Interviewer: The starting design is a nanobody against ribosome maturation factor RimP from Spirochaetota.

Target: MNNPAVKEQVLEIVQEVARDQGYMIYEAKMLPRGPNTRIIIKLDSLKSISLSDCEAFTKEFTVRLDASGVLPNYSTEVSSPGINREVRSIDEFRRFQGSPVKAVFHEEQGAHIFFKGRIDSVEGDTIILKDEREALAVEFRAIKSAHLEF

Starting binder: QVQLQESGGGLVQAGGSLRLSCAASGRILSNFVFGWFRQAPGKEREFVAAVTGIRQTTYYADSVKGRFTISRDNAKNTVFLQMNSLKPEDTAVYYCAGGRPPVRFARSSYYDYWGKGTQVTVSS

Modelled complex:
């Protein structure tokens, strides 16, 4: 049973650790599981997040949470968004150049295209995508959605 | 409203070099992709190379990679194809093409504007 005051205190600790380590929080949840609480945290950053980064976050978070005394029994899962990481702006496309991506975009005449490949480059408002066979230039405004795929 | 004109074709011995030029005039947008295609007698038109406008990133067909270099001079609206180590198999009419995104670089149907072509003949 999650007390709203307890949830607020736990989320504040998540935000403090994230701020101190230079992350944003993509998602944070508290799920009851019998006498325990399962805490799921997905870190976000404009730079790569490694397994060791997630482990360092977990270590500091559990130290602070244990010291607070607000939850006697819990488990944690800290990760990055992985294959569901949406690419939402030109700046994000530019920052994630070289990364694998799935994209859906519109062509004139109402058709849409699915593309799976890599972000090759960004040229003004134009995104260059490439797979092992071909390259494609598409305007950002024509992209319906795009997600990193690791 | 965009016109493309190729030049620089001709006859050359195998192992030789040629430089093709493509003059573009009209409303040339900064995001245009320019490319070279070629067509030998009795064959389908095939992709040779493409270049982007702003960063001038280049893409090549496997058959010409390492031998051909595409470039562009945005101030003069001119696209070039430097062809080195020419082989008889490179004999074709070479076409300059231009297109607005979306463009699949290796697919001729995605290019909106075409030159009339210039003949390149490589003798053995």
């Amino acid at each position: 049973m999650n007390n709203p005051a307890v949830k607020e205190q736990v989320l504040e600790i998540v935000q403090e650790v994230a701020r101190d380590q230079g992350y944003m929080i993509y998602e944070a949840k508290m799920l009851p599981r019998g006498p325990n609480t399962r805490i799921i945290i997905k870190l976000d950053s404009l730079k790569s997040i490694s397994l060791s980064d997630c482990e360092a976050f977990t270590k500091e978070f559990t130290v602070r949470l244990d010291a607070s005394g607000v939850l006697p029994n819990y488990s944690t899962e800290v990760s990055s968004p992985g294959i569901n990481r949406e690419v939402r702006s030109i700046d994000e496309f530019r920052r994630f150049q070289g990364s694998p991506v799935k994209a859906v975009f519109h062509e004139e005449q109402g058709a849409h295209i699915f593309f799976k490949g890599r972000i090759d480059s960004v040229e003004g408002d134009t995104i260059i995508l490439k797979d092992e066979r071909e390259a494609l230039a598409v305007e950002f405004r024509a992209i319906k959605s795009a997600h990193l795929e690791f | 409203q965009v016109q493309l004109q190729e030049s620089g074709g001709g006859l050359v011995q195998a192992g030789g070099s040629l430089r093709l030029s493509c003059a573009a005039s009209g409303r040339i947008l900064s995001n245009f992709v320019f490319g070279w295609f070629r067509q030998a007698p009795g064959k389908e038109r095939e992709f040779v190379a493409a270049v982007t406008g702003i960063r001038q990133t280049t893409y090549y067909a496997d058959s010409v990679k390492g031998r051909f270099t595409i470039s562009r001079d945005n101030a003069k609206n001119t696209v070039f194809l430097q062809m080195n180590s020419l082989k008889p198999e490179d004999t074709a009419v070479y076409y300059c093409a231009g297109g607005r995104p979306p463009v699949r670089f290796a697919r001729s149907s995605y290019y909106d504007y075409w030159g009339k072509g210039t003949q390149v003949t490589v003798s053995s």

How does it sit?

Designer: Along the target's strands. Numbering each chain sequentially, binder Val103 and Phe105 in CDR3 pair backbones with target Ala137 and Ala135. CDR2 gathers around target Glu123, and CDR1 reaches target Glu139. All structures and binding changes here are predictions, not measurements.

Interviewer: What do binder edits Arg104 to Leu and Ala106 to Phe do?

Designer: Arg104 salt-bridges target Glu134; Ala106 has no lasting contact. Predicted binding is improved, making this the parent sequence. Leu104 lies against target Phe115, Glu134 and Leu136, and Phe106 against Arg133 and Glu134. Burying more surface probably helps, though either edit could be responsible.

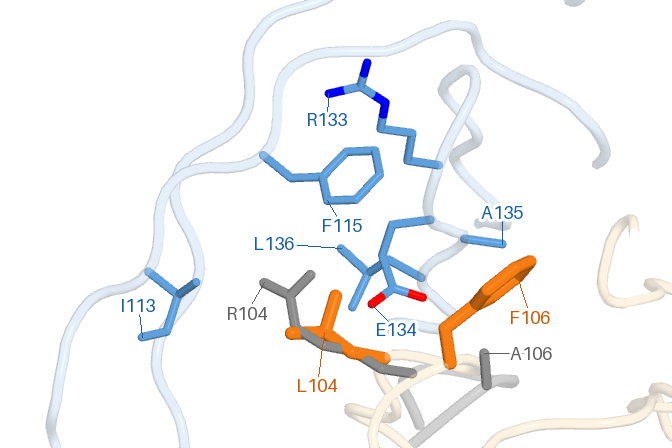
Arg104 to Leu and Ala106 to Phe near target Phe115 and Glu134, with old side chains gray, new ones orange and target residues blue. In every panel, a dashed line is a polar contact in that particular model; the text counts only contacts that most of the models share.

Interviewer: Phe105 to Trp and Tyr110 to Ile?

Designer: Phe105 nestles against target Ile128 and Ala135 through Ala137; Tyr110 hydrogen-bonds to target Glu107. Predicted binding is greatly reduced, with no reliable placement. Tryptophan may be too large here.

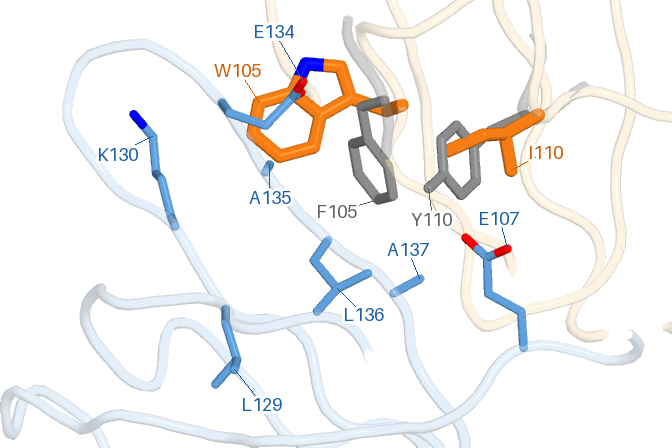
Phe105 to Trp and Tyr110 to Ile, overlaid on the earlier pose near target Glu107 and Ala135.

Interviewer: Thr52 to Ile and Leu104 to Arg?

Designer: Thr52 hydrogen-bonds to target Glu123; Leu104 touches target Phe115, Glu134 and Leu136. Predicted binding is essentially unchanged, so the parent sequence stays. Ile52 meets target Ile128 and Arg104 regains its salt bridge, so gains may offset losses.

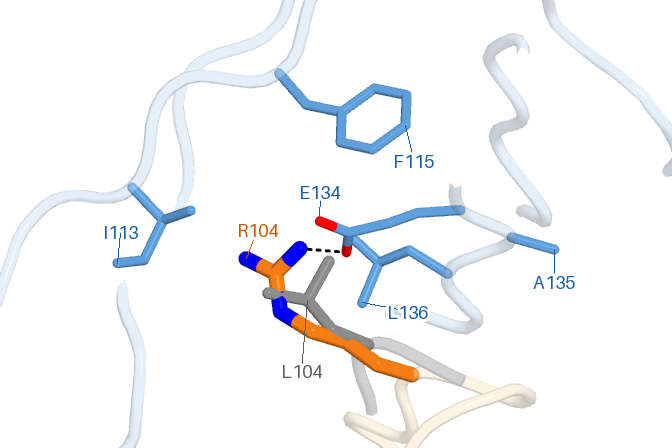
Leu104 to Arg near target Phe115, Glu134 and Leu136.

Interviewer: How about Asn31 to Tyr, Gly53 to Tyr, Val103 to Trp and Leu104 to Trp?

Designer: Asn31 hydrogen-bonds to target Glu139, Gly53 grazes Glu123, and Val103 and Leu104 line the paired strand. The modelled interface deteriorates sharply, leaving no dependable pose. Four bulky rings may overcrowd it.

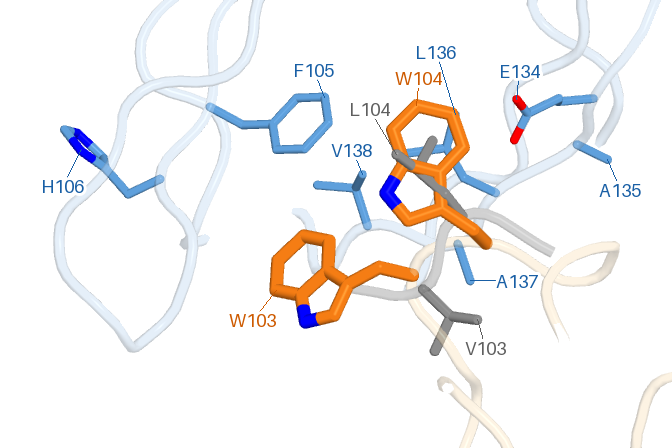
Val103 to Trp and Leu104 to Trp near target Leu136 and Ala137.

Interviewer: Asn31 to Thr, Gly53 to Ser, Ile54 to Lys and Tyr110 to Asn?

Designer: Asn31 and Tyr110 bond to target Glu139 and Glu107; Gly53 and Ile54 adjoin Glu123. The modelled interaction gets weaker. Lys54 still touches target Glu123, but Thr31 and Asn110 lose those hydrogen bonds, a plausible cause.

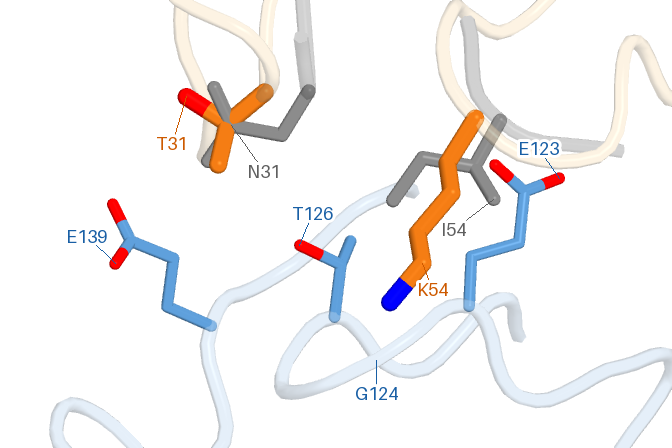
Ile54 to Lys and Asn31 to Thr near target Glu123 and Glu139.

Interviewer: Asn31 to Gln with Gly53 to Leu?

Designer: Again, Asn31 bonds to target Glu139 and Gly53 skims Glu123. Predicted binding is about unchanged, and neither edit is kept. Gln31 loses its contact, while Leu53 gains a backbone hydrogen bond with target Glu123, perhaps compensating.

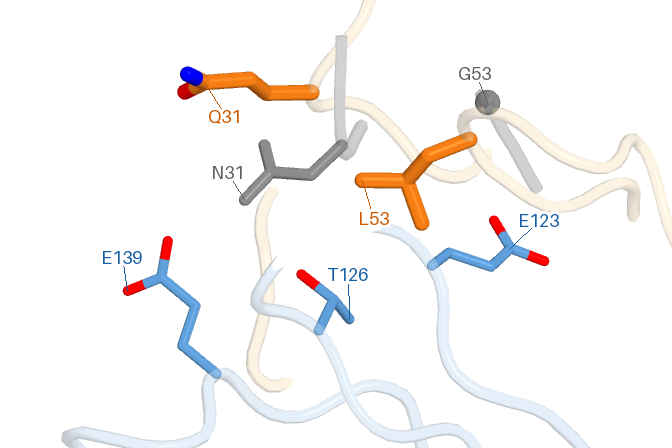
Gly53 to Leu and Asn31 to Gln near target Glu123 and Glu139.

Interviewer: What happens with Thr52 to Ile and Ile54 to Pro?

Designer: Both old residues contact target Glu123. This round scores above the parent sequence and replaces it. Ile52 rests on target Thr126, Pro54 only brushes Glu123, and binder Thr57 gains hydrogen bonds with target Ser121 and Glu123. Since Ile52 appeared earlier without a net gain, proline may help by shaping the loop.

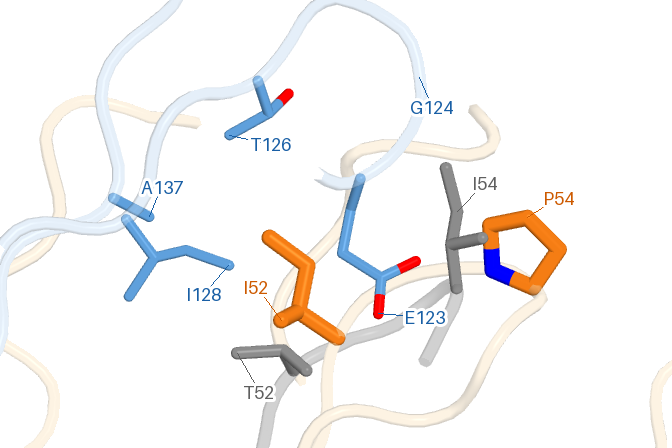
Thr52 to Ile and Ile54 to Pro near target Glu123 and Thr126.

Interviewer: Pro102 to Trp and Val103 to Phe?

Designer: Pro102 lightly touches target Glu107, Leu136 and Ala137; Val103 pairs with Ala137. Predicted binding falls steeply, and no convincing pose emerges. Large rings might disrupt the backbone pairing.

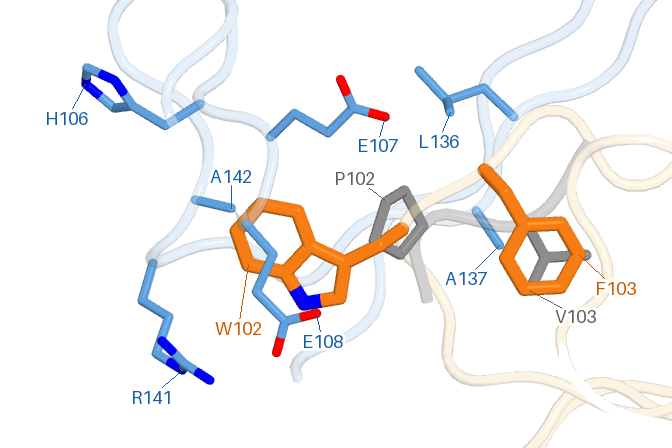
Pro102 to Trp and Val103 to Phe near target Glu107 and Ala137.

Interviewer: Pro102 to Gly and Leu104 to Val?

Designer: Pro102 has only glancing contacts, while Leu104 leans on target Glu134 and Leu136. The modelled interaction gets much weaker, with placement uncertain. Glycine may loosen the loop, and valine has less reach.

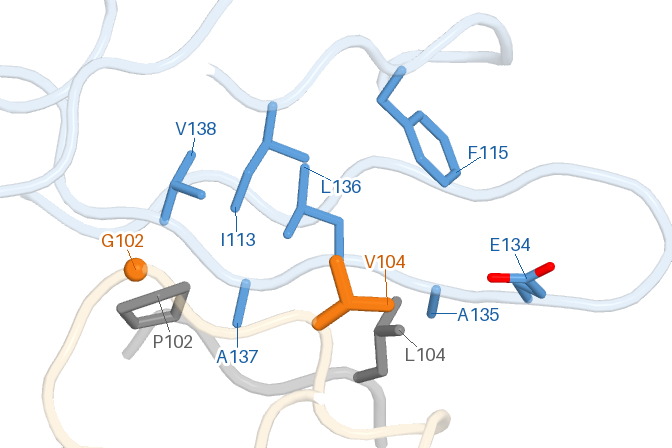
Leu104 to Val and Pro102 to Gly near target Glu134 and Leu136.

Interviewer: Pro101 to Val, Pro102 to Gly, Leu104 to Tyr and Arg107 to Tyr?

Designer: Pro101 sits on target Ala137 and Val138, Pro102 and Leu104 border Leu136, and Arg107 salt-bridges Glu134. This scores far below the parent sequence, without a trustworthy pose. Losing both loop stiffness and a charge pair could explain it.

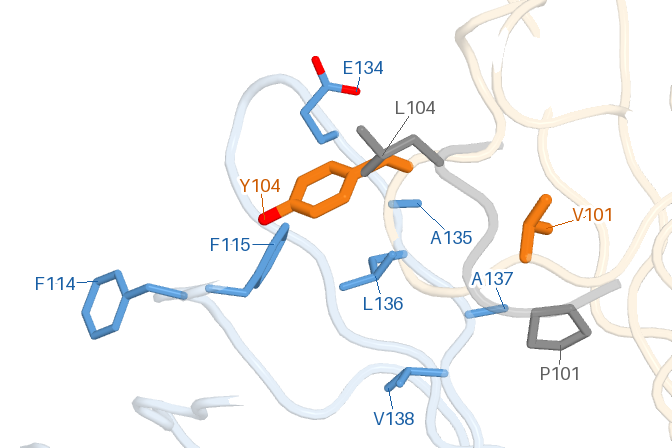
Leu104 to Tyr and Pro101 to Val, overlaid on the earlier pose near target Leu136 and Val138.

Interviewer: And Leu29 to Asp with Ser30 to Pro?

Designer: Neither holds a target contact. Predicted binding is roughly unchanged, so the parent sequence stands. The replacements also stay off the target, which is probably why.

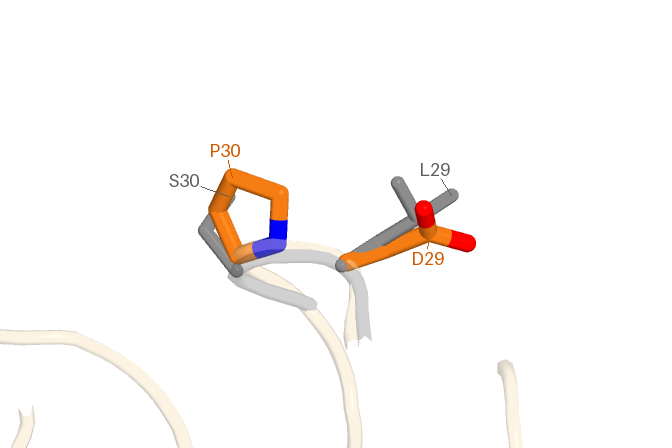
Leu29 to Asp and Ser30 to Pro, with no target residue close enough to draw.

Interviewer: Gly53 to Arg and Leu104 to Thr?

Designer: Gly53 grazes target Glu123; Leu104 covers Glu134 and Leu136. The modelled interface deteriorates greatly. Arg53 hardly engages, Thr104 retains only target Leu136, and binder Thr57 loses its bond to target Ser121. Both loops may be less well seated.

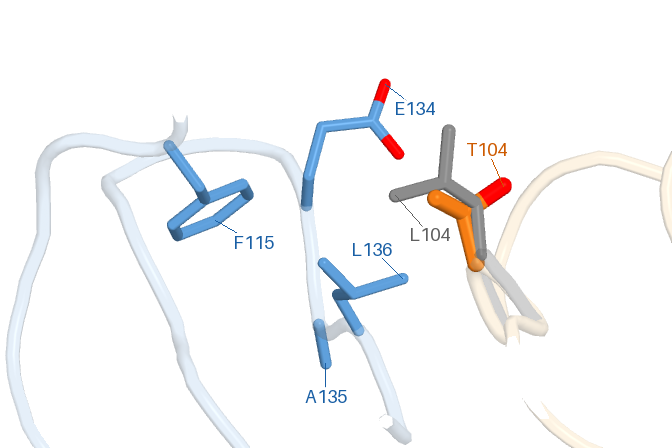
Leu104 to Thr near target Glu134 and Leu136.

Interviewer: Leu29 to Asp, Arg55 to Lys, Arg100 to Gln and Ser109 to Asn?

Designer: Only Arg55 has steady contacts, hydrogen-bonding with target Val122 and Glu123. The modelled interaction gets stronger, and all four edits enter the parent sequence. Lys55 keeps those bonds and settles against Glu123, while binder Pro102 and Tyr110 reach target Gln109 and Gly110. The contacts don't reveal which edit matters.

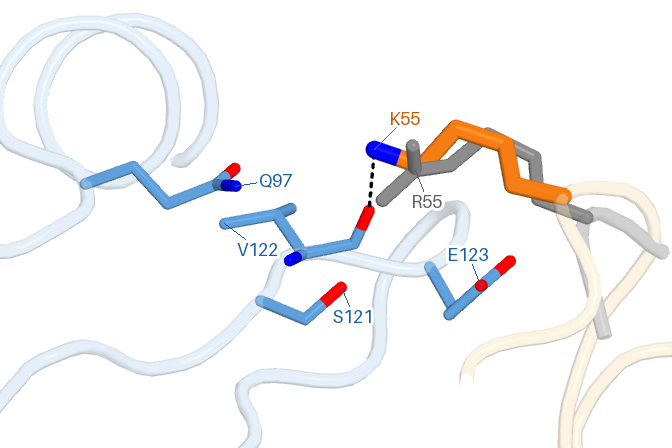
Arg55 to Lys near target Val122 and Glu123.

Interviewer: Asn31 to Arg, Thr57 to Ile, Phe105 to Pro and Phe106 to Tyr?

Designer: Asn31 bonds to target Glu139, Thr57 to Ser121 and Glu123, and Phe105 to Ala135; Phe106 covers target Arg133 through Ala135. Predicted binding is severely reduced, with no credible pose. Proline lacks the amide hydrogen used in strand pairing and isoleucine lacks threonine's hydroxyl, so both are suspects.

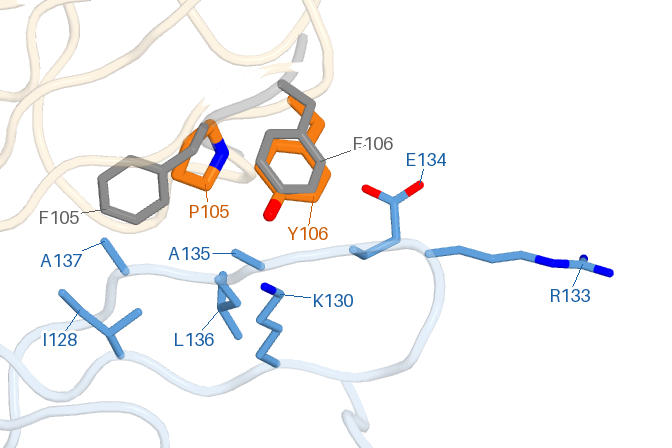
Phe106 to Tyr and Phe105 to Pro near target Ile128, Arg133 and Ala135.

Interviewer: Pro54 to Val, Lys55 to Arg, Leu104 to Arg and Phe106 to Ser?

Designer: Pro54 and Lys55 adjoin target Glu123; Leu104 touches target His112, Glu134 and Leu136, and Phe106 spans Arg133 through Ala135. This round scores far below the parent sequence. Arg104 salt-bridges target Glu134, but the other replacements scarcely make contact. The charge pair apparently cannot repay the lost packing.

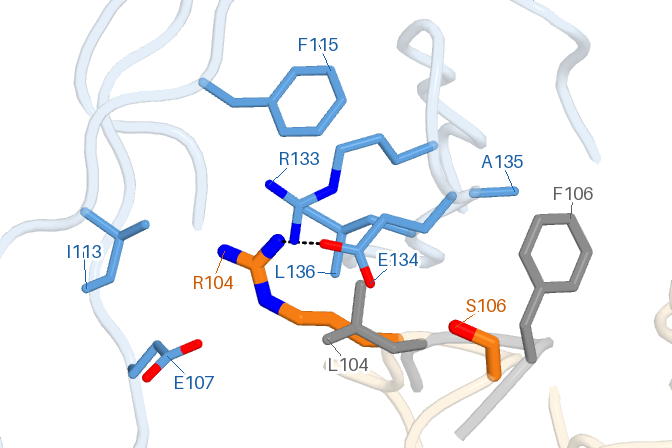
Leu104 to Arg and Phe106 to Ser near target Arg133, Glu134 and Leu136.

Interviewer: Tyr59 to Arg and Leu104 to Ile?

Designer: Tyr59 hydrogen-bonds to target Asp120 and lies across Ile128, Lys130 and Ala135; Leu104 sits as before. Predicted binding drops sharply. Arg59 salt-bridges Asp120 but leaves Ile128 and Lys130, and Ile104 keeps only target Glu134. Lost packing is again the likely cost.

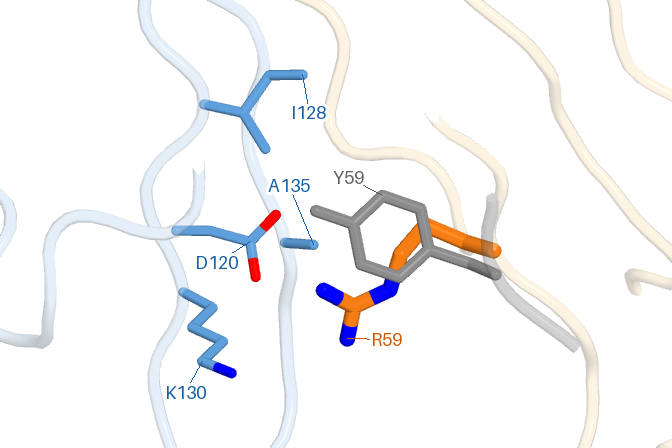
Tyr59 to Arg near target Asp120, Ile128, Lys130 and Ala135.

Interviewer: Which design is best overall?

Designer: The one carrying Asp29, Ile52, Pro54, Lys55, Gln100, Leu104, Phe106 and Asn109. Its predicted binding is greatly improved over the start, and its interface is confidently modelled.

Final binder: QVQLQESGGGLVQAGGSLRLSCAASGRIDSNFVFGWFRQAPGKEREFVAAVIGPKQTTYYADSVKGRFTISRDNAKNTVFLQMNSLKPEDTAVYYCAGGQPPVLFFRSNYYDYWGKGTQVTVSS

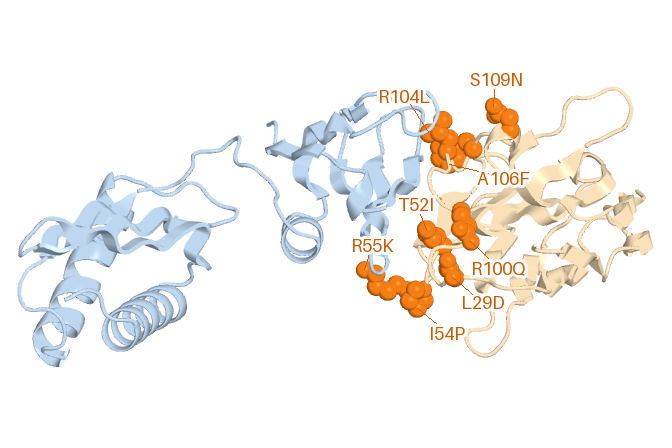
The final complex, target pale blue and binder pale orange, with side chains changed from the start as orange spheres.

Interviewer: What does this target want from a binder?

Designer: The predictions favor a CDR3 that pairs backbones with target Ala135 and Ala137 through binder Val103 and Phe105. Around these they favor prolines at 101 and 102, leucine at 104, phenylalanine at 106, and Arg107 facing target Glu134. In CDR2, they favor Lys55 and Thr57 hydrogen-bonding along target Ser121 through Glu123, and Tyr59 supplying both a ring and a hydroxyl. Binder positions 29 and 30 look tolerant.

They disfavor bulky aromatics at binder positions 102 to 104, beta-branched residues at 104, and giving up aromatic packing for salt bridges. Because the edits come in groups, each single-position preference remains an inference.